Side-chain choices for a minibinder against a Xanthomonadaceae recombinase

How does a small protein cover a surface that is oily in some places and negatively charged in others? That is the problem posed by this site on a recombinase from Xanthomonadaceae. One stretch mixes leucines with glutamates, while a helix near the end of the chain offers mostly hydrophobic side chains. Burying hydrocarbon is generally favorable, but taking water away from a charged group has a cost, and here the two lie side by side.

The target, possibly a single domain of the recombinase: MWSKAPPPTKEEATRIELAKTGPCMACLALLELQLLEAELVVYGCDYNHAKSGNVRRGHMCGYALCKWHHMRHPMEGNTFATMRQIYGPSLMDGSRTFHETYGSDDELIANQTYINELRAAA

The starting design, an 80-residue minibinder: SKEAEKVKKEIWRIIQTIDDSRRAKEVLLVLANIEPTDEESKERYRALIEEAREVFREDVERDGDVKKAFELSLKLVSLQ

Structure prediction before any mutation:
Amino acid sequence: MWSKAPPPTKEEATRIELAKTGPCMACLALLELQLLEAELVVYGCDYNHAKSGNVRRGHMCGYALCKWHHMRHPMEGNTFATMRQIYGPSLMDGSRTFHETYGSDDELIANQTYINELRAAA
Amino acid sequence: SKEAEKVKKEIWRIIQTIDDSRRAKEVLLVLANIEPTDEESKERYRALIEEAREVFREDVERDGDVKKAFELSLKLVSLQ
């Protein structure tokens, strides 16, 4: 049994807010692979906390995932099959497949930091 | 503005043509979705685009689409 993580600091809360209003990191990975059109990249996300074992690594160790990639919730008008075809596997389809497709937690965390710094600087 | 939206959509169109500059695609997409609200923010945004263009200098020199996308991003700042 694990305890809930402490509340985020101001810096951590800023990261989470920017992540949740920004692009999905899995969608961006698909864009990089030329498997998703730019207009389909989802903005407006959940914040996925990376874990070591079953313990969250901390509020800075997380990244944005749209509701499909995070929780396998299909978008309006789509089946699970069409969502999988367009957007690839969800984290709920298994963490190994997810990370083989989109990158490690560390890679996704680093990209989230980069995108946040880009958006915050503007 | 209607001209700013036209430029933004042109950036999106060009992003689809970029084959071999995957990180630049992400950066260009994200930059196109930033909407600065005042003159101070515009100056920071312009500086940010110039910094990104320098980071991706090899891609800019190698790929005319990447070059044009960064040029349009600077134009977008001026229209906002």

The binder meets the site with its second helix, flanked by parts of the first and third helices and the connecting loops. Each mutant is made from the best design so far, called the reference, and compared with it. The structures and binding effects may be plausible, but all are computed rather than measured.

1. Val27Lys changes a residue on the binder's second helix that rests against target Tyr114 and Leu118. When it is introduced, the predicted complex is weaker. The mutant cannot be placed reliably on the target, so its contacts are unknown. A charged side chain probably suits this hydrophobic patch less well than a compact valine.

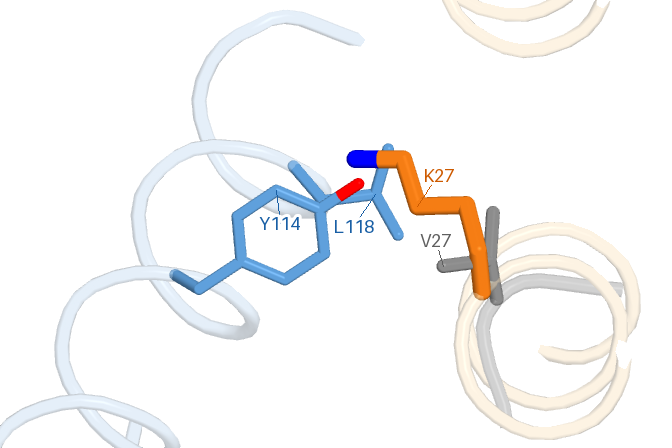
Val27Lys laid onto the earlier design's pose, with the old side chain gray, the new one orange, and target Tyr114 and Leu118 blue. Here and below, any dashes link polar atoms that lie close in one sampled model; the text counts only contacts that most of the models share.

2. Gln16Asn and Glu26Val come together. Gln16, on the first helix, touches target Glu37. Glu26, on the second, lies against target Leu28 and Glu32 and hydrogen bonds to Asn111. This mutant is predicted to bind far more tightly, and it becomes the reference. Asn16 hydrogen bonds to target Glu37, Glu39 and the backbone of Ala38, while Val26 keeps the Leu28 and Glu32 contacts. The Asn111 bond goes, as does one between binder Asp19 and target Gln34. Relief of the repulsion between two glutamates and the new hydrogen bonds could both help, but the pairing does not separate their effects.

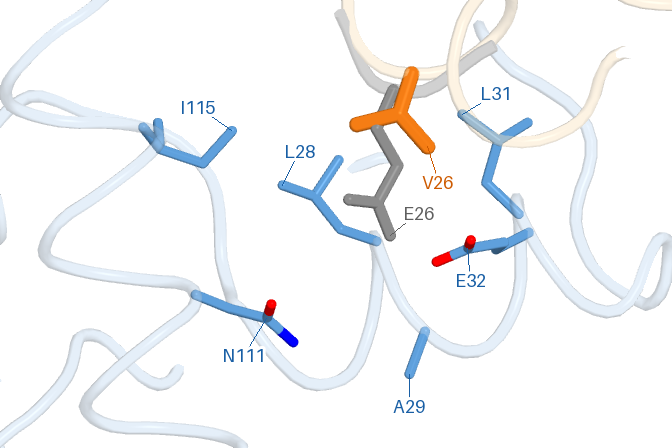
Glu26Val among target residues including Leu28, Glu32 and Asn111.

3. Ile15Leu alters a first-helix residue that only grazes target Ala38. The model expects binding to hold, and the reference is unchanged. Leucine sits more fully against Ala38, but the extra contact with so small a side chain seems to be worth little.

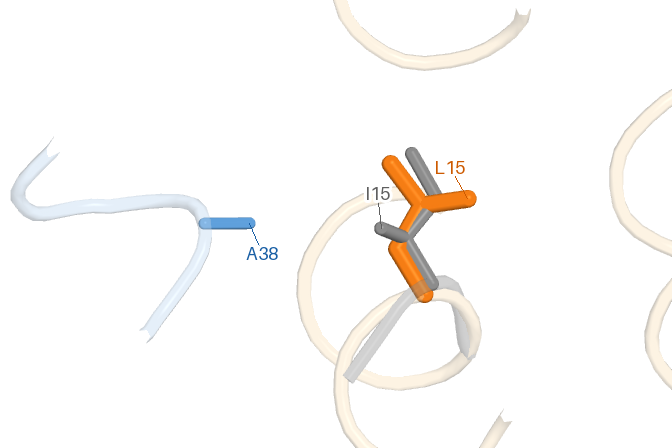
Ile15Leu beside target Ala38.

4. Ile18Ser falls in the loop after the first helix, where isoleucine brushes target Gln34. The computed strength of binding persists, and Ile18 stays. Serine is just as marginal a contact. Elsewhere, target Leu31 gains binder Ile15 and loses binder Lys25, and binder Leu29 leaves target Ala38. The side chain at position 18 appears to contribute little to the interface.

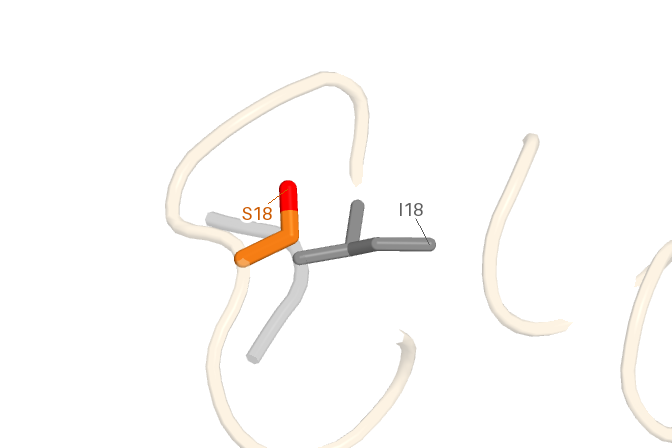
Ile18Ser, with no target residue near enough to be drawn.

5. Trp12Tyr and Asn16Gln both lie on the first helix, where Trp12 leans on target Glu39 and Asn16 bonds to target Glu37, Ala38 and Glu39. When they are introduced, the modelled complex is about as tight as before, and neither is kept. Tyr12 touches Ala38 and Glu39. Gln16 touches Glu37 without asparagine's hydrogen bonds, and binder Asp19 regains its bond to target Gln34. This hints that Val26 supplies much of the gain in mutant 2, although Tyr12 could be offsetting a loss at position 16.

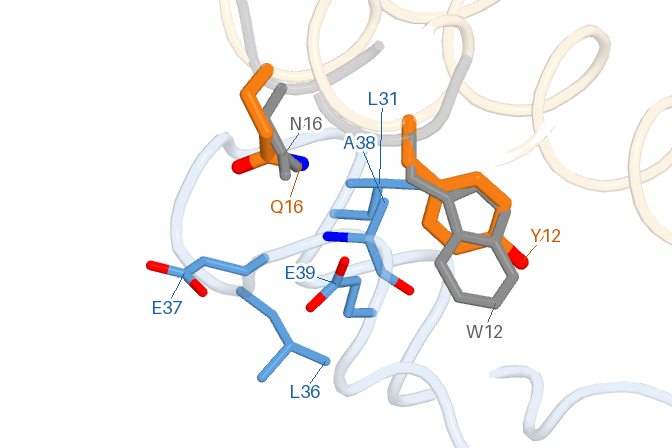
Trp12Tyr and Asn16Gln near target Glu37, Ala38 and Glu39.

6. Arg22Tyr replaces an arginine early in the second helix that lies along target Glu32 and Gln34. Taken alone, this mutant may well bind less tightly than the reference, according to the prediction. Tyrosine keeps the Glu32 contact but loses Gln34. It also removes a positive charge beside an acidic residue, which may add to the cost.

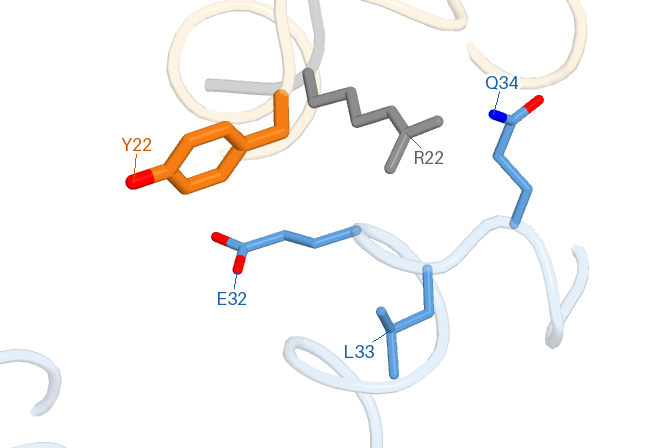
Arg22Tyr with target Glu32, Leu33 and Gln34.

7. Asn33His sits at the far end of the second helix, where asparagine meets target Tyr43. The model expects binding to stay level, so Asn33 remains. Histidine keeps that contact and adds a hydrogen bond to the tyrosine. Such a bond may simply replace one to water, leaving little net gain.

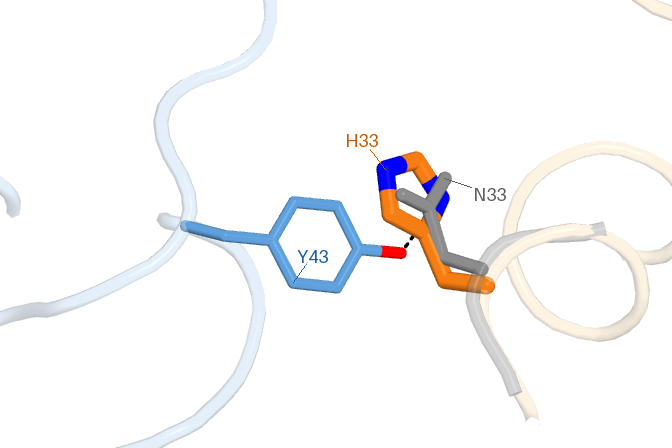
Asn33His next to target Tyr43.

8. Leu29Ile changes a residue in the middle of the second helix that nestles among target Leu31, Ala38 and Val41. The predicted strength of binding shrinks sharply. Isoleucine no longer reaches Val41, and binder Trp12 and Asn16 lose their packing against target Glu39 and Glu37, respectively. New hydrogen bonds from binder Asp19 to target Gln34 and from binder Arg44 to target Ala121 do not make up for this. The two side chains are isomers, so shape is the likely cause: isoleucine branches closer to the backbone and fills the space differently.

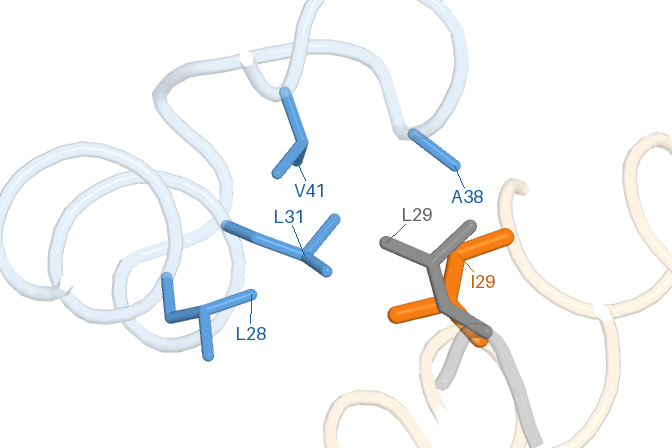
Leu29Ile among target Leu28, Leu31, Ala38 and Val41.

9. Arg23Tyr replaces a second-helix arginine that lies against target Tyr114. With this substitution, the computed complex is weaker. The new tyrosine gives up Tyr114 and only skims target Glu32. Arginine's long, flexible chain and positive tip probably make a better match for a spot with both aromatic and acidic neighbors.

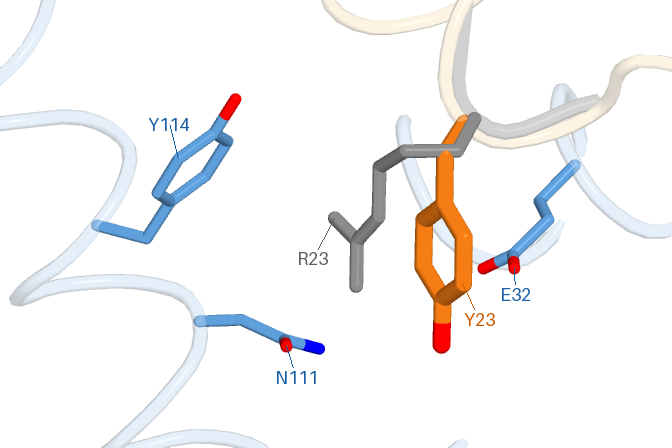
Arg23Tyr with target Glu32, Asn111 and Tyr114.

10. Asn16His is paired with Arg44Gln. Asn16 bonds to the target from Glu37 to Glu39, and Arg44, on the third helix, touches target Ala122. The double mutant is expected to bind far less tightly than the reference. His16 retains only the bond to Glu39, and Gln44 makes just a glancing contact with target Ala121. Both flanks of the interface lose contacts, so neither substitution can be blamed alone.

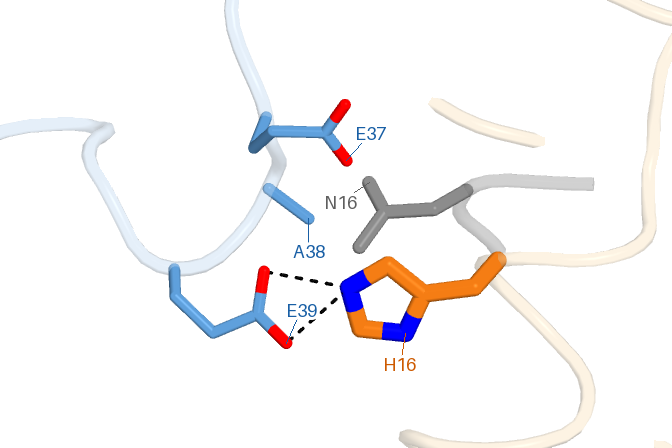
Asn16His facing target Glu37, Ala38 and Glu39.

11. Val27Tyr returns to the valine against target Tyr114 and Leu118. The model expects binding to fall. Tyrosine keeps both contacts and even hydrogen bonds to Tyr114, so the contacts do not explain the result. Together with the lysine mutant, it suggests that this position prefers a small nonpolar side chain.

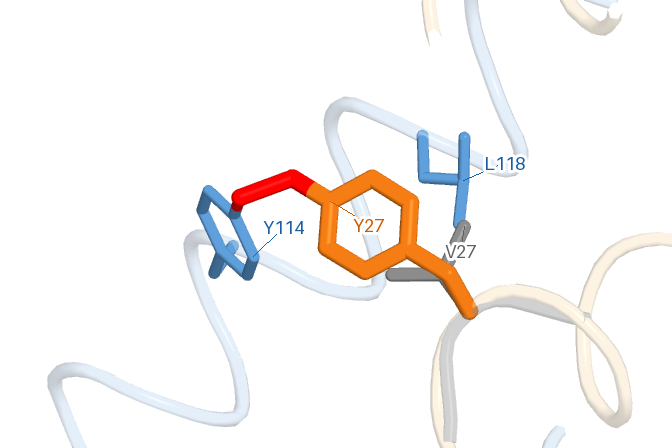
Val27Tyr beside target Tyr114 and Leu118.

12. Leu48Trp changes a third-helix leucine that covers target Leu118, Ala121 and Ala122. The modelled strength of binding shrinks. Tryptophan stays on Leu118 and Ala121 but loses Ala122. Its large, rigid rings may be awkward to fit against the end of the target helix.

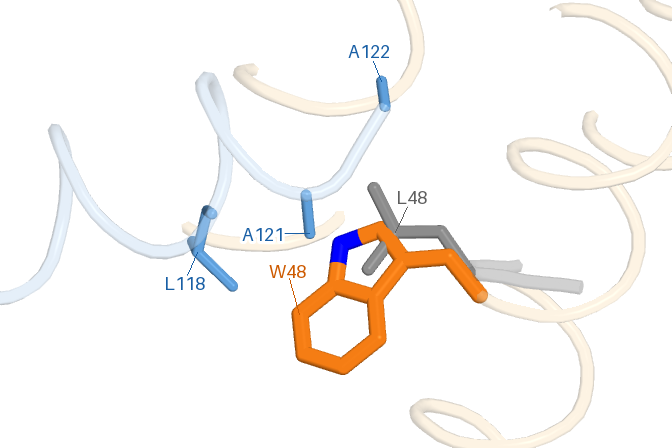
Leu48Trp with target Leu118, Ala121 and Ala122.

13. Asn16Glu changes only the asparagine that bonds to target Glu37, Ala38 and Glu39. When it is introduced, the predicted complex is looser. Glutamate touches Glu37 and Ala38 and bonds to the backbone of Ala38 and Glu39, while binder Asp19 and Arg44 gain bonds to target Gln34 and Ala121. However, it puts a negative charge close to Glu37, and that repulsion probably outweighs the additions.

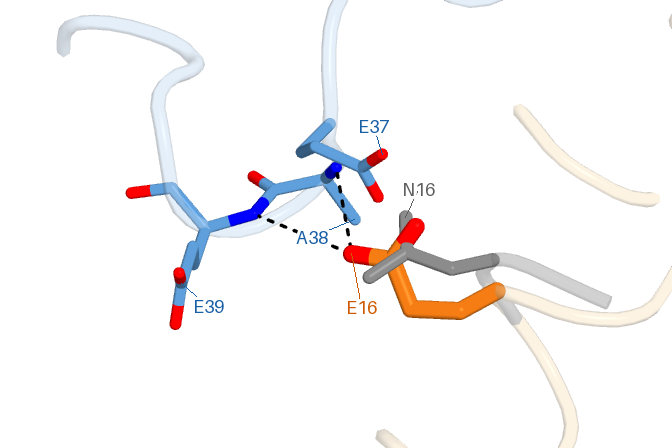
Asn16Glu near target Glu37, Ala38 and Glu39.

14. Asp19Lys reverses the charge of a loop residue that scarcely reaches target Gln34. On its own, this mutant is predicted to bind more tightly, and it becomes the reference. Lys19 lies against Gln34 and hydrogen bonds to it through the binder's backbone. Aspartate makes a similar bond in some other mutants, so the benefit more likely comes from the added packing, or from a charge better suited to an acidic part of the target.

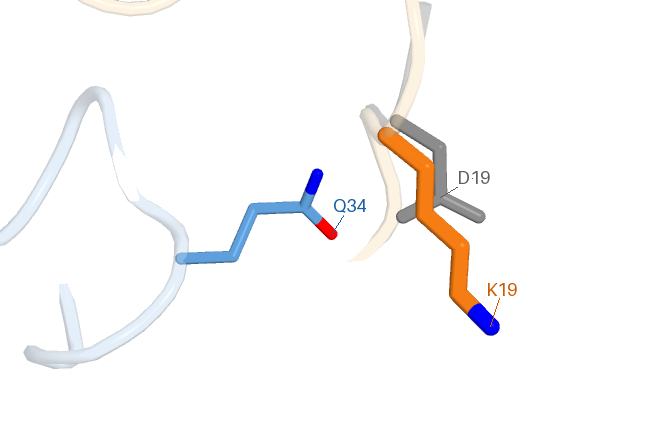
Asp19Lys beside target Gln34.

15. Trp12Leu replaces the first-helix tryptophan, which in the current reference touches target Ala38 and Glu39. The model expects binding to rise, and the substitution is carried forward. Leucine keeps both contacts, and binder Ile15 now settles against Ala38. The smaller side chain may let the first helix sit more snugly on the target.

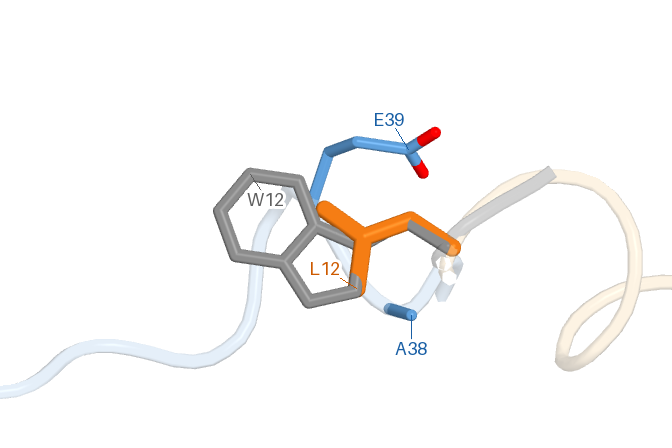
Trp12Leu with target Ala38 and Glu39.

16. Ala24Glu alters a second-helix residue that has no lasting contact with the target. The computed strength of binding declines. Glutamate makes no stable contact either, but its neighbors rearrange. Binder Ser21, Arg23 and Lys25 gain hydrogen bonds, while binder Lys19, Arg22 and Lys25 lose their packing against target Gln34, Glu32 and Leu31, respectively. The cost appears to be indirect, perhaps from this shift or from added negative charge near an acidic surface.

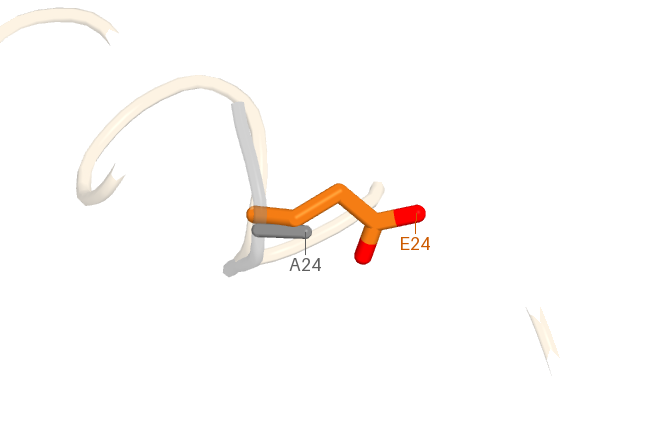
Ala24Glu, with no target residue close enough to appear.

17. Val30Tyr changes a second-helix valine tucked against target Ile115, Leu118 and Arg119. With this substitution, the modelled complex is much weaker. Tyrosine keeps only Arg119. Binder Leu12 also leaves target Ala38 and binder Ile34 leaves target Ala122, although binder Asn33 gains a bond to target Tyr43. The ring is probably too large for the space that valine fills, disturbing the fit well beyond its own position.

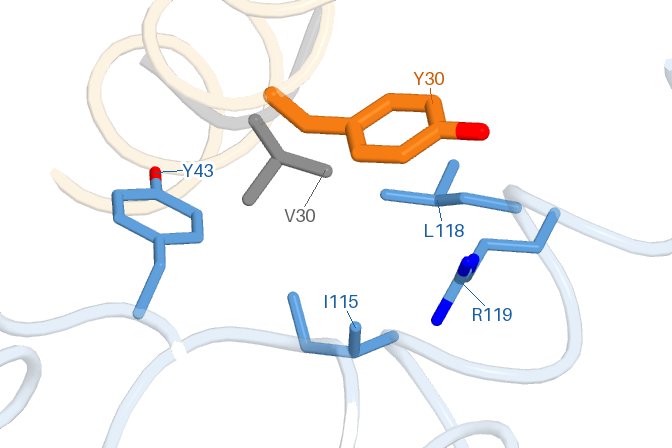
Val30Tyr among target Tyr43, Ile115, Leu118 and Arg119.

18. Leu48Glu revisits the leucine over target Leu118, Ala121 and Ala122. Taken alone, this mutant is expected to bind about as tightly as the reference, which keeps Leu48. Glutamate touches only Leu118. The alanine contacts therefore seem dispensable, and the flexible side chain may be able to leave its charge in water.

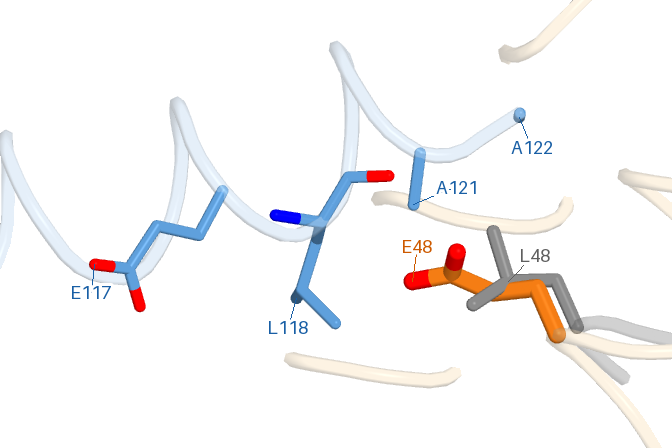
Leu48Glu near target Glu117, Leu118, Ala121 and Ala122.

19. Leu48Phe puts an aromatic ring in place of the same leucine against target Leu118, Ala121 and Ala122. The model expects binding to drop. Phenylalanine preserves these contacts, but binder Arg44 loses its packing against Ala122. Since tryptophan also fares worse and glutamate is tolerated, rigid bulk is the likely problem here.

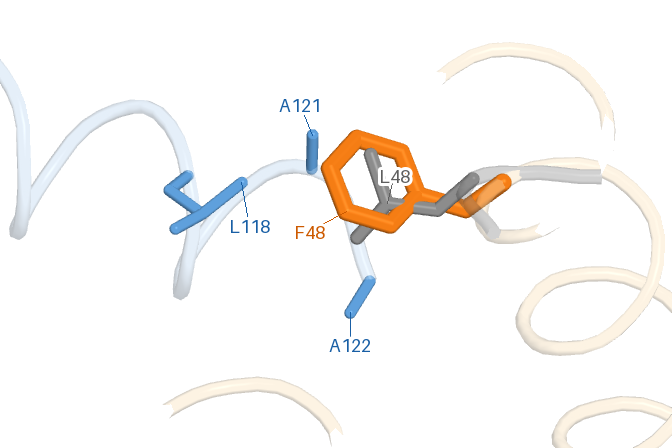
Leu48Phe against target Leu118, Ala121 and Ala122.

The best design overall is mutant 15, which carries Trp12Leu, Gln16Asn, Asp19Lys and Glu26Val. It is predicted to bind far more tightly than the starting design, and its interface is modelled with confidence.

Its sequence: SKEAEKVKKEILRIINTIKDSRRAKVVLLVLANIEPTDEESKERYRALIEEAREVFREDVERDGDVKKAFELSLKLVSLQ

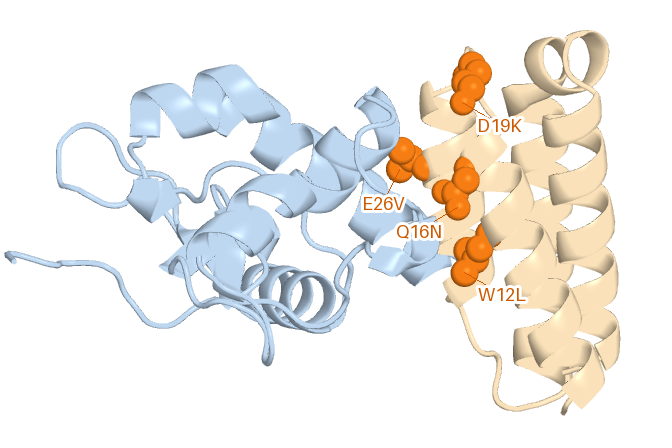
The whole final complex, with the target pale blue, the binder pale orange and the side chains that differ from the start shown as orange spheres.

What does this target want from a binder? The predictions favor a closely fitted aliphatic face on the second helix. Binder Val26 meets target Leu28 and Glu32, binder Leu29 reaches target Leu31 and Val41, and binder Val27 and Val30 cover the target helix around Leu118. Positions 29 and 30 look especially sensitive, since isoleucine at the first or tyrosine at the second is enough to cause a large predicted loss.

Around that face, the predictions favor neutral polar or positive side chains toward the target's acidic stretch. On the binder, that means asparagine at 16, lysine at 19 and arginines at 22 and 23, with Arg23 forming a salt bridge to target Glu32 in the final model. On the flanking helices, leucine does better than tryptophan at 12, and either leucine or glutamate serves at 48. Positions 15, 18 and 33 each tolerate the one alternative tried. The choices to avoid, as far as these predictions go, are glutamate at 16, 24 and probably 26, lysine at 27, tyrosine at 22, 23, 27 or 30, and a bulky aromatic at 48.